A leucine near the end of a helix marks this site on the target, a nucleotidyltransferase family protein from Bacilli. Together with an isoleucine and a valine, it offers a nonpolar surface among polar and charged neighbors. Facing it is a 64-residue minibinder that makes contact through two helices and the loop between them. Every structure here is computed, and every effect on binding is judged from those models rather than measured.

Target sequence: MAEEAELKAIIQNDQEMLRILKIVKSLNLPDWWICAGFIRNKIWDVLHGYPSDTPLNDIDIIFFDPVDTSIETEENLNEKLHVLDSTMPWSVKNQARMHQKAGFPPFKSSQDGIAHFPELPTAIGVKLTQDGQLLIAAPWGIKELMNLIVSPTPYYQLNSQHYSIYQERLKKKDWQKTWPLLNFKDC

Starting binder sequence: MTKKEKEKEKEKQATKARPIIRYLLERGVRSKPLRPILHSLLRRIQAASSSSSEEDEELRAAIQ

Computed backbone of the complex, before any changes:
Amino acid sequence: MAEEAELKAIIQNDQEMLRILKIVKSLNLPDWWICAGFIRNKIWDVLHGYPSDTPLNDIDIIFFDPVDTSIETEENLNEKLHVLDSTMPWSVKNQARMHQKAGFPPFKSSQDGIAHFPELPTAIGVKLTQDGQLLIAAPWGIKELMNLIVSPTPYYQLNSQHYSIYQERLKKKDWQKTWPLLNFKDC
Amino acid sequence: MTKKEKEKEKEKQATKARPIIRYLLERGVRSKPLRPILHSLLRRIQAASSSSSEEDEELRAAIQ
Repeated sequence: MAEEAELKAIIQNDQEMLRILKIVKSLNLPDWWICAGFIRNKIWDVLHGYPSDTPLNDIDIIFFDPVDTSIETEENLNEKLHVLDSTMPWSVKNQARMHQKAGFPPFKSSQDGIAHFPELPTAIGVKLTQDGQLLIAAPWGIKELMNLIVSPTPYYQLNSQHYSIYQERLKKKDWQKTWPLLNFKDC
Repeated sequence: MTKKEKEKEKEKQATKARPIIRYLLERGVRSKPLRPILHSLLRRIQAASSSSSEEDEELRAAIQ
């Protein structure tokens, strides 16, 4: 698809994103992705024609290990990341334990975790394969991301028990202040 | 889609394509393997009714 090729081209020609991907790849985490704001903010910056990156509050790293779900393992992984680069706001989360905080059934993979993110442009992940190829995880597609549309994923739509969490999240993020071209749609 | 809706969609695609072209050009994406993406993006600008602007001519020249 043309939009996926464009998304990949943007990432593949950003040396800082590639550097960060290579650091996370070095951990050899099972079913790992960098997701959410890492991709979303970059694409929104590019589509707004901004000459430099807007700051990220965190770099959201996810993986899926249903055997070791301890918080201690996540803390140790975060320490390893800080040894590799102490300047990045690393956030490492095992998707095998994240369903409880949001009140969902257990996730089946990291991509299933991504599918339960609140917004369509946020429900995107990226990784490097062992051979160094860029892969995109987009369980709901990338159309909204690439067209500046903010809509809830199916689990957060108006008729769901999680819609209020989606609304509170949009209020706190206040994205339109930074990215005025965004179009917000409830459906 | 109506004729008006089709023209509006072409303008949306052209508006999206321009900043992506600028981004890739700033990163020096002119190598032969990567030029098809630039040409695909340029075709979206050319398809829109507003494709004759000075900015669009500059982008076209930069890709050549």

Each trial is compared with the reference, the best design so far, which at first is the starting binder.

## Trial 1: K16L

Q: K16, on the binder's first helix, forms a salt bridge with target E3. Is predicted binding gained or reduced with K16L?

A: Gained, by a large margin. L16 gives up the salt bridge and nestles against target L47, N147 and L148, while binder Q13 gains a hydrogen bond to N147. Burying nonpolar surface here is probably worth more than a charge pair that must compete with water. K16L is carried into the reference.

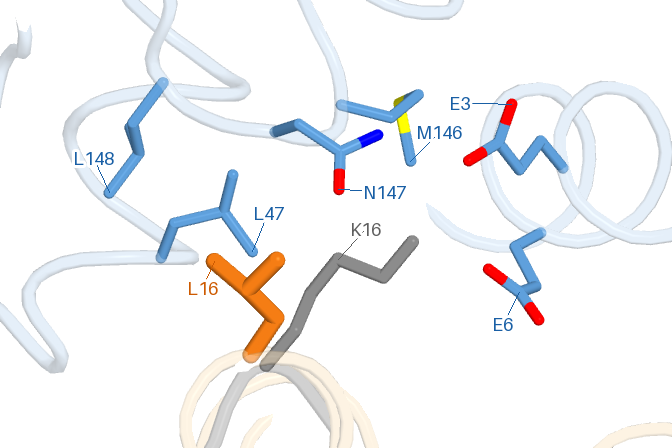
K16L is shown with the old side chain in gray, the new one in orange, and target residues including E3, L47, N147 and L148 in blue. Dashes in these pictures mark polar contacts in a single prediction; a bond that most other predictions lack is treated as absent in the text.

## Trial 2: Y23H and R27N

Q: On the first helix, binder Y23 lies against target I10, K42 and V46 and hydrogen-bonds to the I10 backbone. Binder R27 touches target N13 and hydrogen-bonds to its backbone, close to the like charge of K42. Will Y23H with R27N let the modelled binder engage the target more strongly?

A: No, far less strongly. The variant cannot be placed reliably on the target, so its contacts are unknown. Both new side chains are shorter and may fail to reach their partners, but this trial cannot divide the blame.

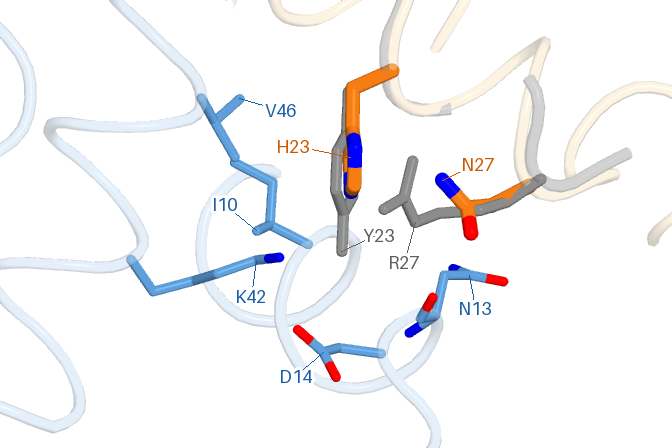
Y23H and R27N are laid onto the reference pose beside target I10, N13, K42 and V46.

## Trial 3: K12R

Q: Binder K12, on the first helix, only grazes target N147 and I149. Is the K12R variant predicted to be a stronger binder?

A: No, it is expected to bind about as well. R12 rests against N147 and hydrogen-bonds to it. A hydrogen bond at the surface often just replaces one with water, which may be why the closer contact brings no clear gain. The reference keeps K12.

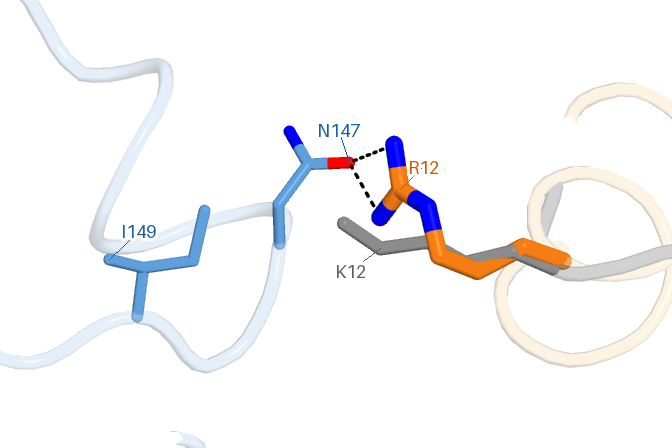
K12R is shown with target N147 and I149.

## Trial 4: I20Y

Q: Binder I20 reaches from the first helix to target I10 and L47. Does I20Y make this binder stickier to the target in the prediction?

A: No, far less sticky, and no dependable binding arrangement emerges. Isoleucine is compact and nonpolar, like both of its partners. Tyrosine probably brings too much bulk for that space, along with a hydroxyl that is costly to bury. I20 stays.

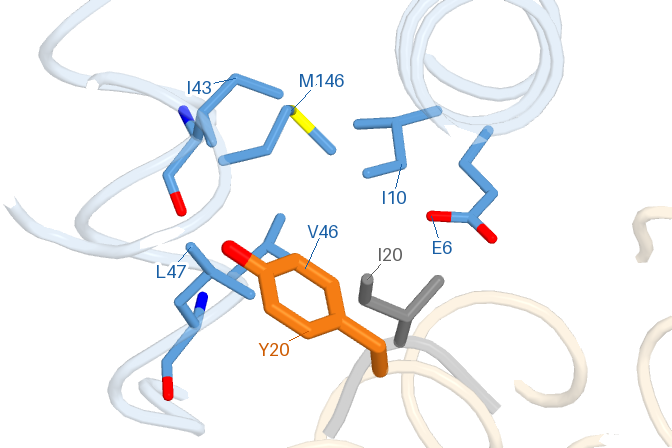
I20Y is laid onto the reference pose among target residues including I10, I43, V46 and L47.

## Trial 5: L41K

Q: L41, on the binder's second helix, leans against target E6. Is L41K likely, in the model, to make the binder stickier toward the target?

A: No, likely less sticky. K41 still touches E6 and forms a salt bridge with it, but binder R44 loses its own bridge to E6, and binder I20 loses contact with target I10. The lysine seems to displace an existing charge partner while disturbing the fit elsewhere. L41 stays.

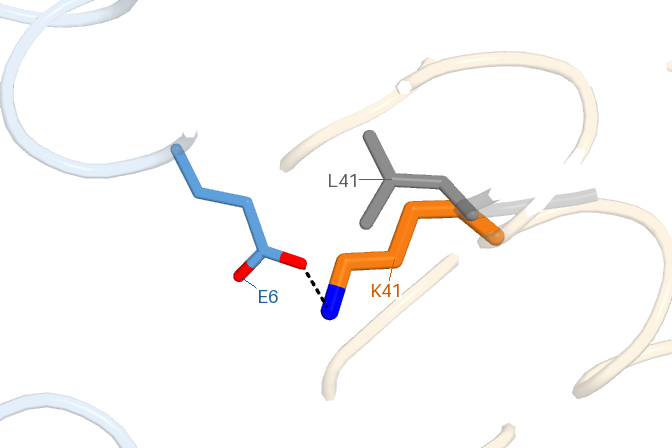
L41K is shown with target E6.

## Trial 6: I37V and A48S

Q: Binder I37, on the second helix, touches target A5, while binder A48 sits in a loop with no lasting target contact. Is computed binding gained or reduced with I37V and A48S?

A: Neither; it is essentially unchanged. V37 touches target A5 and E6, and S48 finds no steady partner. Valine keeps isoleucine's branched, nonpolar character and can plausibly do the same job. The pair is not adopted.

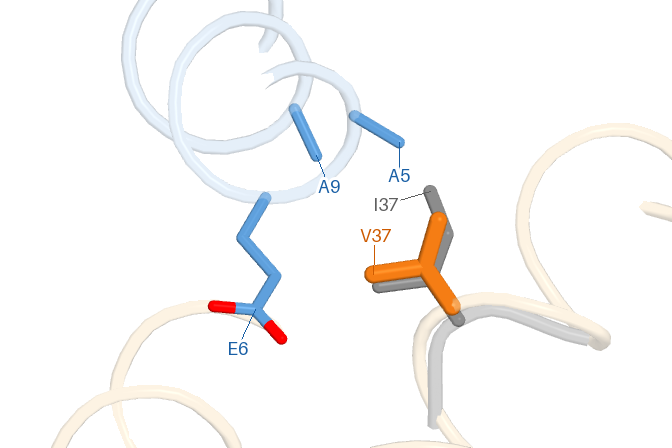
I37V is shown with target A5, E6 and A9.

## Trial 7: I37M and L41A

Q: Binder I37 and L41, a helical turn apart, meet target A5 and E6 respectively. Will I37M with L41A let the binder engage the target more strongly in the prediction?

A: No, far less strongly. M37 contacts E6 in place of A5, and A41 hardly reaches E6. The second helix probably loses its snug fit against the target, although either replacement or both could be responsible. The reference stands.

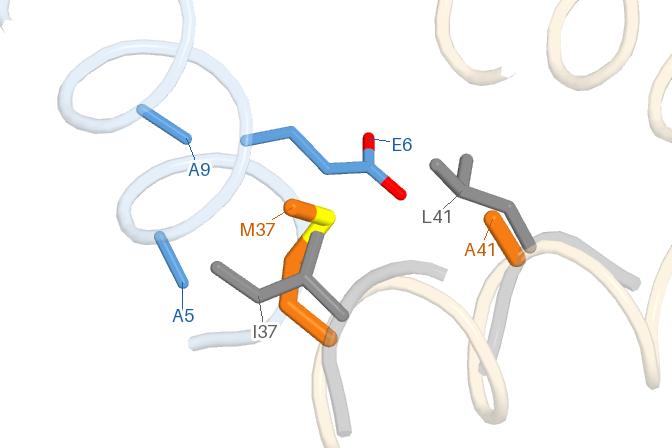
I37M and L41A are shown with target A5, E6 and A9.

## Trial 8: Y23Q

Q: Binder Y23 spans target I10, K42 and V46, with a hydrogen bond to the I10 backbone. Is the Y23Q variant expected to be a stronger binder?

A: No, it is predicted to be a far weaker one, with no trustworthy placement on the target. Glutamine can form hydrogen bonds, but it is flexible and lacks a broad aromatic face. Polar groups alone appear unable to stand in for this tyrosine, which stays.

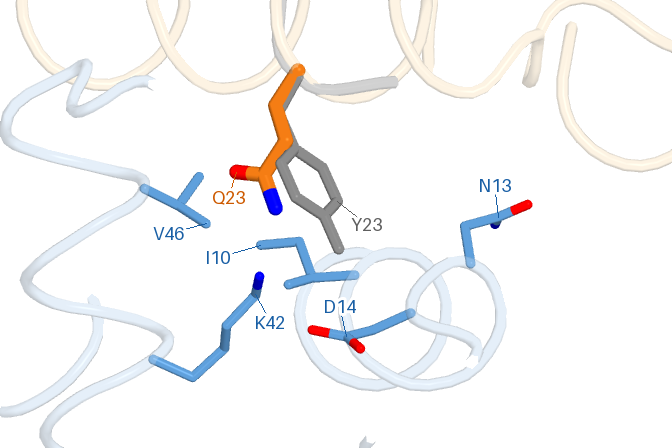
Y23Q is laid onto the reference pose near target I10, K42 and V46.

## Trial 9: P19F

Q: Binder P19, in the first helix, rests on target L47. Does P19F make the modelled binder stickier to the target?

A: No, about equally sticky. F19 covers target L47, H48 and G49, and binder K12 gains a hydrogen bond to the backbone of target N147. However, binder L16 loses touch with N147, so the gains and the loss may cancel. P19F is left behind.

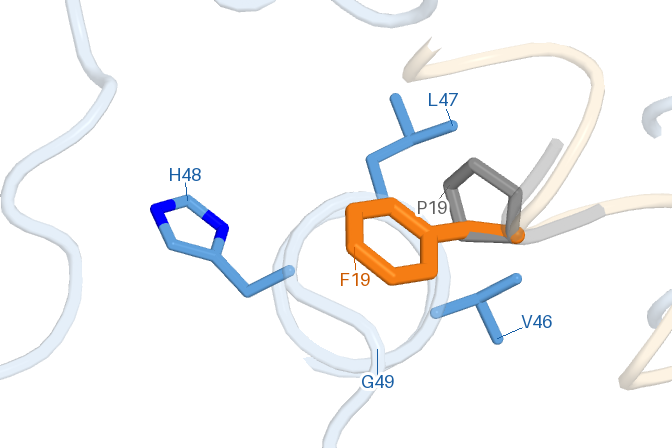
P19F is shown with target V46, L47, H48 and G49.

## Trial 10: L41H and R44Y

Q: From the second helix, binder L41 presses against target E6 and binder R44 forms a salt bridge with it. Are L41H and R44Y together likely to make the binder stickier toward the target?

A: No, it is predicted to be far less sticky, and the model finds no convincing way to seat it. Tyrosine cannot supply arginine's positive charge, and histidine is more polar than leucine. The hold on E6 may therefore fail, though the two effects cannot be separated. Neither replacement is kept.

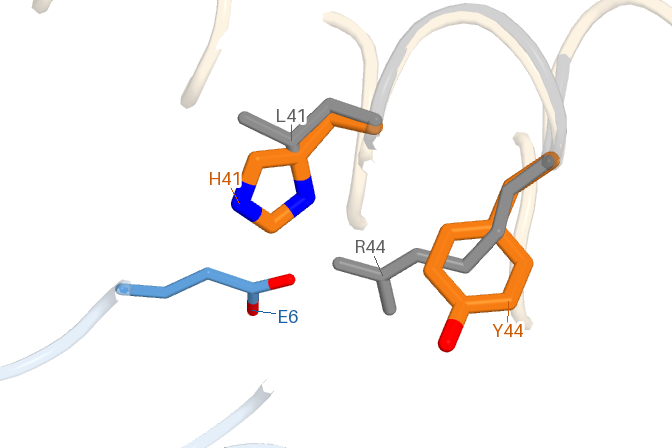
L41H and R44Y are laid onto the reference pose beside target E6.

## Trial 11: L16K and V29A

Q: Binder L16 sits against target L47, N147 and L148, and binder V29, in the loop between the helices, touches target N13. Is predicted binding gained or reduced with L16K and V29A?

A: Reduced. K16 returns to its salt bridge with target E3, A29 only brushes N13, and binder Y23 gains a hydrogen bond to target D14. Trial 1 makes the lost leucine the likely cause, but the separate effect of V29A cannot be read here. The reference stands.

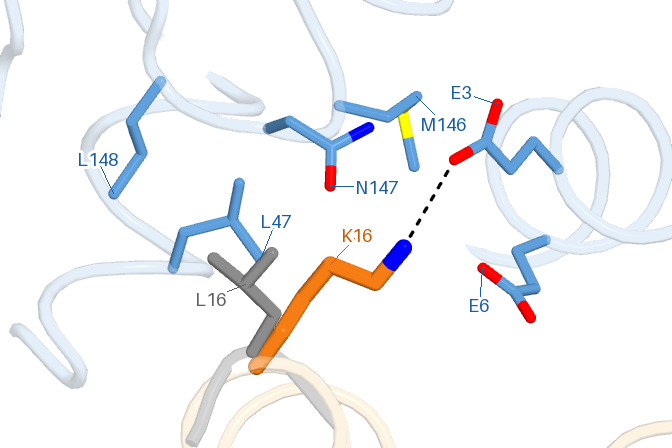
L16K is shown with target residues including E3, L47, N147 and L148.

## Trial 12: R27K and S49P

Q: Binder R27 touches target N13 and hydrogen-bonds to its backbone, near the positive charge of target K42. Binder S49, in a loop, has no regular target partner. Will R27K with S49P let the modelled binder engage the target more strongly?

A: No, about as strongly. K27 still touches N13, but loses both the hydrogen bond and the close approach to K42, while P49 makes no steady contact. Less repulsion may offset the lost bond. The pair is not adopted.

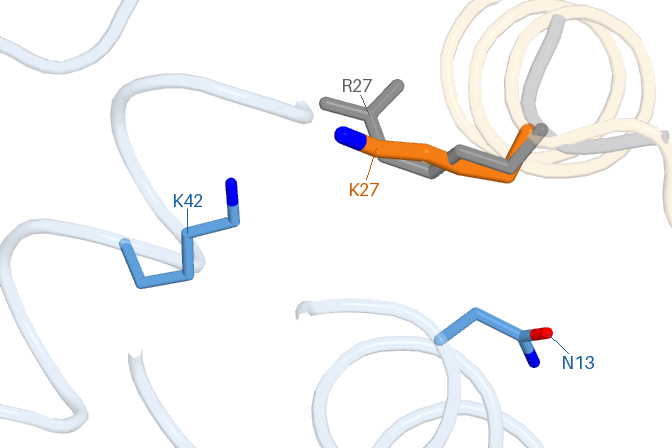
R27K is shown with target N13 and K42.

## Trial 13: Y23L

Q: Binder Y23 combines contact with target I10, K42 and V46 with a hydrogen bond to the I10 backbone. Is the Y23L variant computed to be a stronger binder?

A: No, a far weaker one. L23 still meets I10 and V46, but the K42 contact and the hydrogen bond are gone. Taken with the glutamine and histidine variants, this suggests that the site needs tyrosine's combination of ring, reach and hydroxyl. Y23 stays.

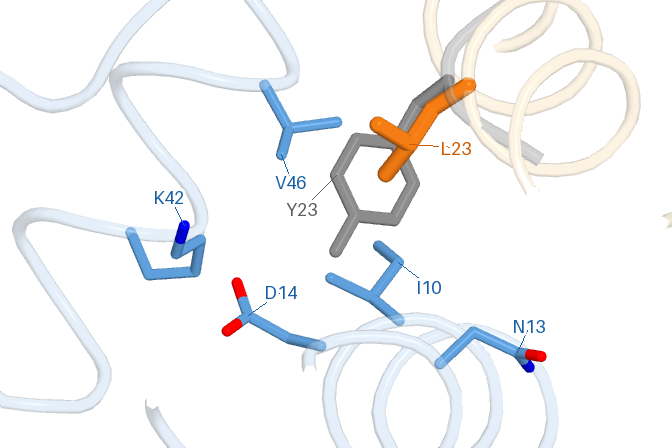
Y23L is shown with target residues including I10, K42 and V46.

## Trial 14: P19N and I37V

Q: Binder P19 touches target L47, and binder I37 touches target A5. Do P19N and I37V make this binder stickier to the target in the prediction?

A: Yes, stickier. N19 lies against target L47 and G49 and hydrogen-bonds to the L47 backbone. V37 meets target A5 and E6, and binder K12 gains a hydrogen bond to the backbone of target N147.

Backbone carbonyls at the end of a helix often lack partners, so an asparagine amide plausibly suits L47. The neutral result with I37V in trial 6 also points toward P19N, but P19N is not tested alone, so the gain belongs to the pair. Both enter the reference.

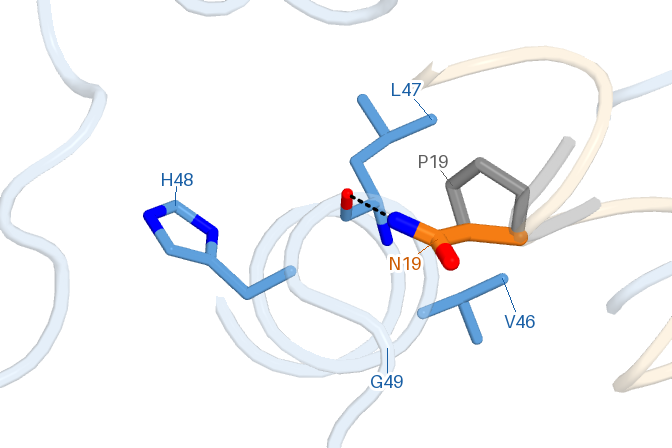
P19N is shown with target V46, L47, H48 and G49.

## Trial 15: V29A

Q: Binder V29 contacts target N13 from the connecting loop. Is V29A alone likely, in the model, to make the binder stickier toward the target?

A: Yes, likely stickier. A29 touches N13 too, so the contacts do not explain the gain. This same replacement is part of the losing pair in trial 11, a reminder that a combined result is no verdict on each member. V29A joins the reference.

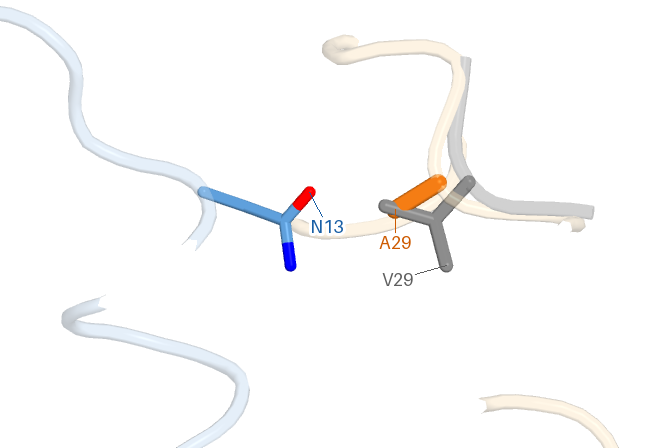
V29A is shown with target N13.

## Trial 16: T15F

Q: Binder T15, on the first helix, makes no consistent contact with the target. Is modelled binding gained or reduced with T15F?

A: Neither; it is about the same. F15 reaches target L181, but a nonpolar contact at the edge of the site may bury too little surface to matter. The reference keeps T15.

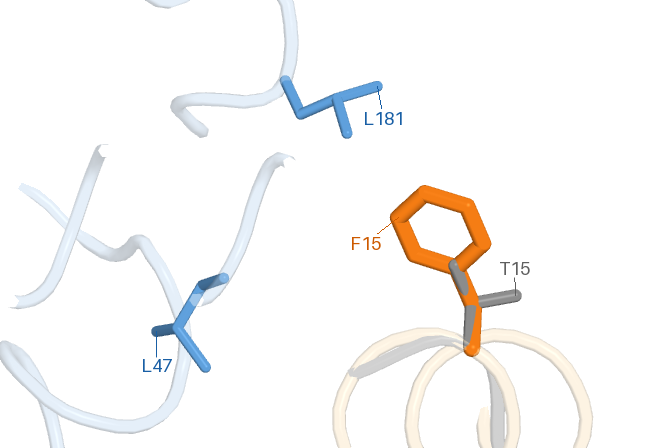
T15F is shown with target L47 and L181.

## Trial 17: S49P

Q: Binder S49 lies in a loop beyond the second helix, without a stable target contact. Will S49P alone let the binder engage the target more strongly in the prediction?

A: No, about as strongly. P49 has no steady partner either. Proline restricts the backbone, but apparently at a place with little bearing on the interface. S49 stays.

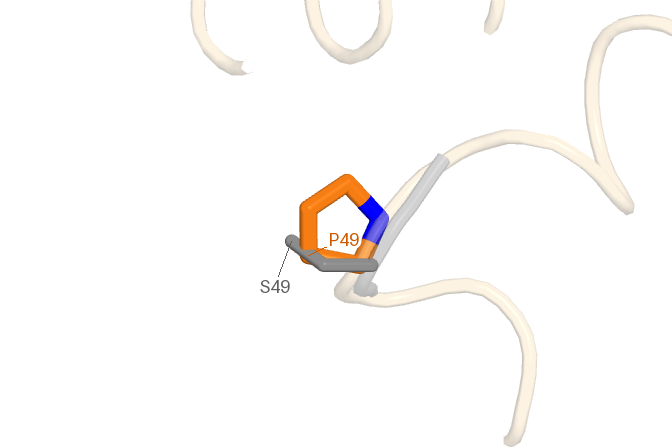
S49P is shown with no target residue close enough to be drawn.

## What the target wants

The best design carries K16L, P19N, V29A and I37V. It is predicted to bind far better than the starting binder, and its interface is modelled with confidence.

Final binder sequence: MTKKEKEKEKEKQATLARNIIRYLLERGARSKPLRPVLHSLLRRIQAASSSSSEEDEELRAAIQ

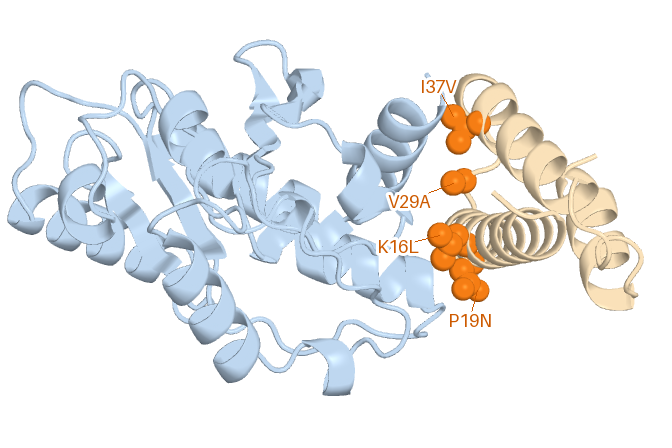
The final complex is shown with the target in pale blue, the binder in pale orange, and the side chains that differ from the start as orange spheres.

The predictions favor a first helix that covers target I10, V46 and L47 with well-fitted side chains: leucine at binder position 16, compact isoleucine at 20, and tyrosine at 23 for both its ring and its hydrogen bond. Beside these, they favor a small alanine at 29 against target N13, and asparagine at 19, bonded to the target L47 backbone, in combination with valine at 37. On the second helix, they favor a branched nonpolar residue at 37 against target A5, with leucine at 41 and positively charged arginine at 44 sharing target E6.

They argue against lysine at binder position 16 or 41, a bulky ring at 20, giving up the tyrosine at 23, and disrupting the side chains around target E6. Extra contacts from larger residues at binder positions 12, 15 and 19 bring no clear predicted benefit, so the fit of the central side chains appears to count for more than a wider footprint.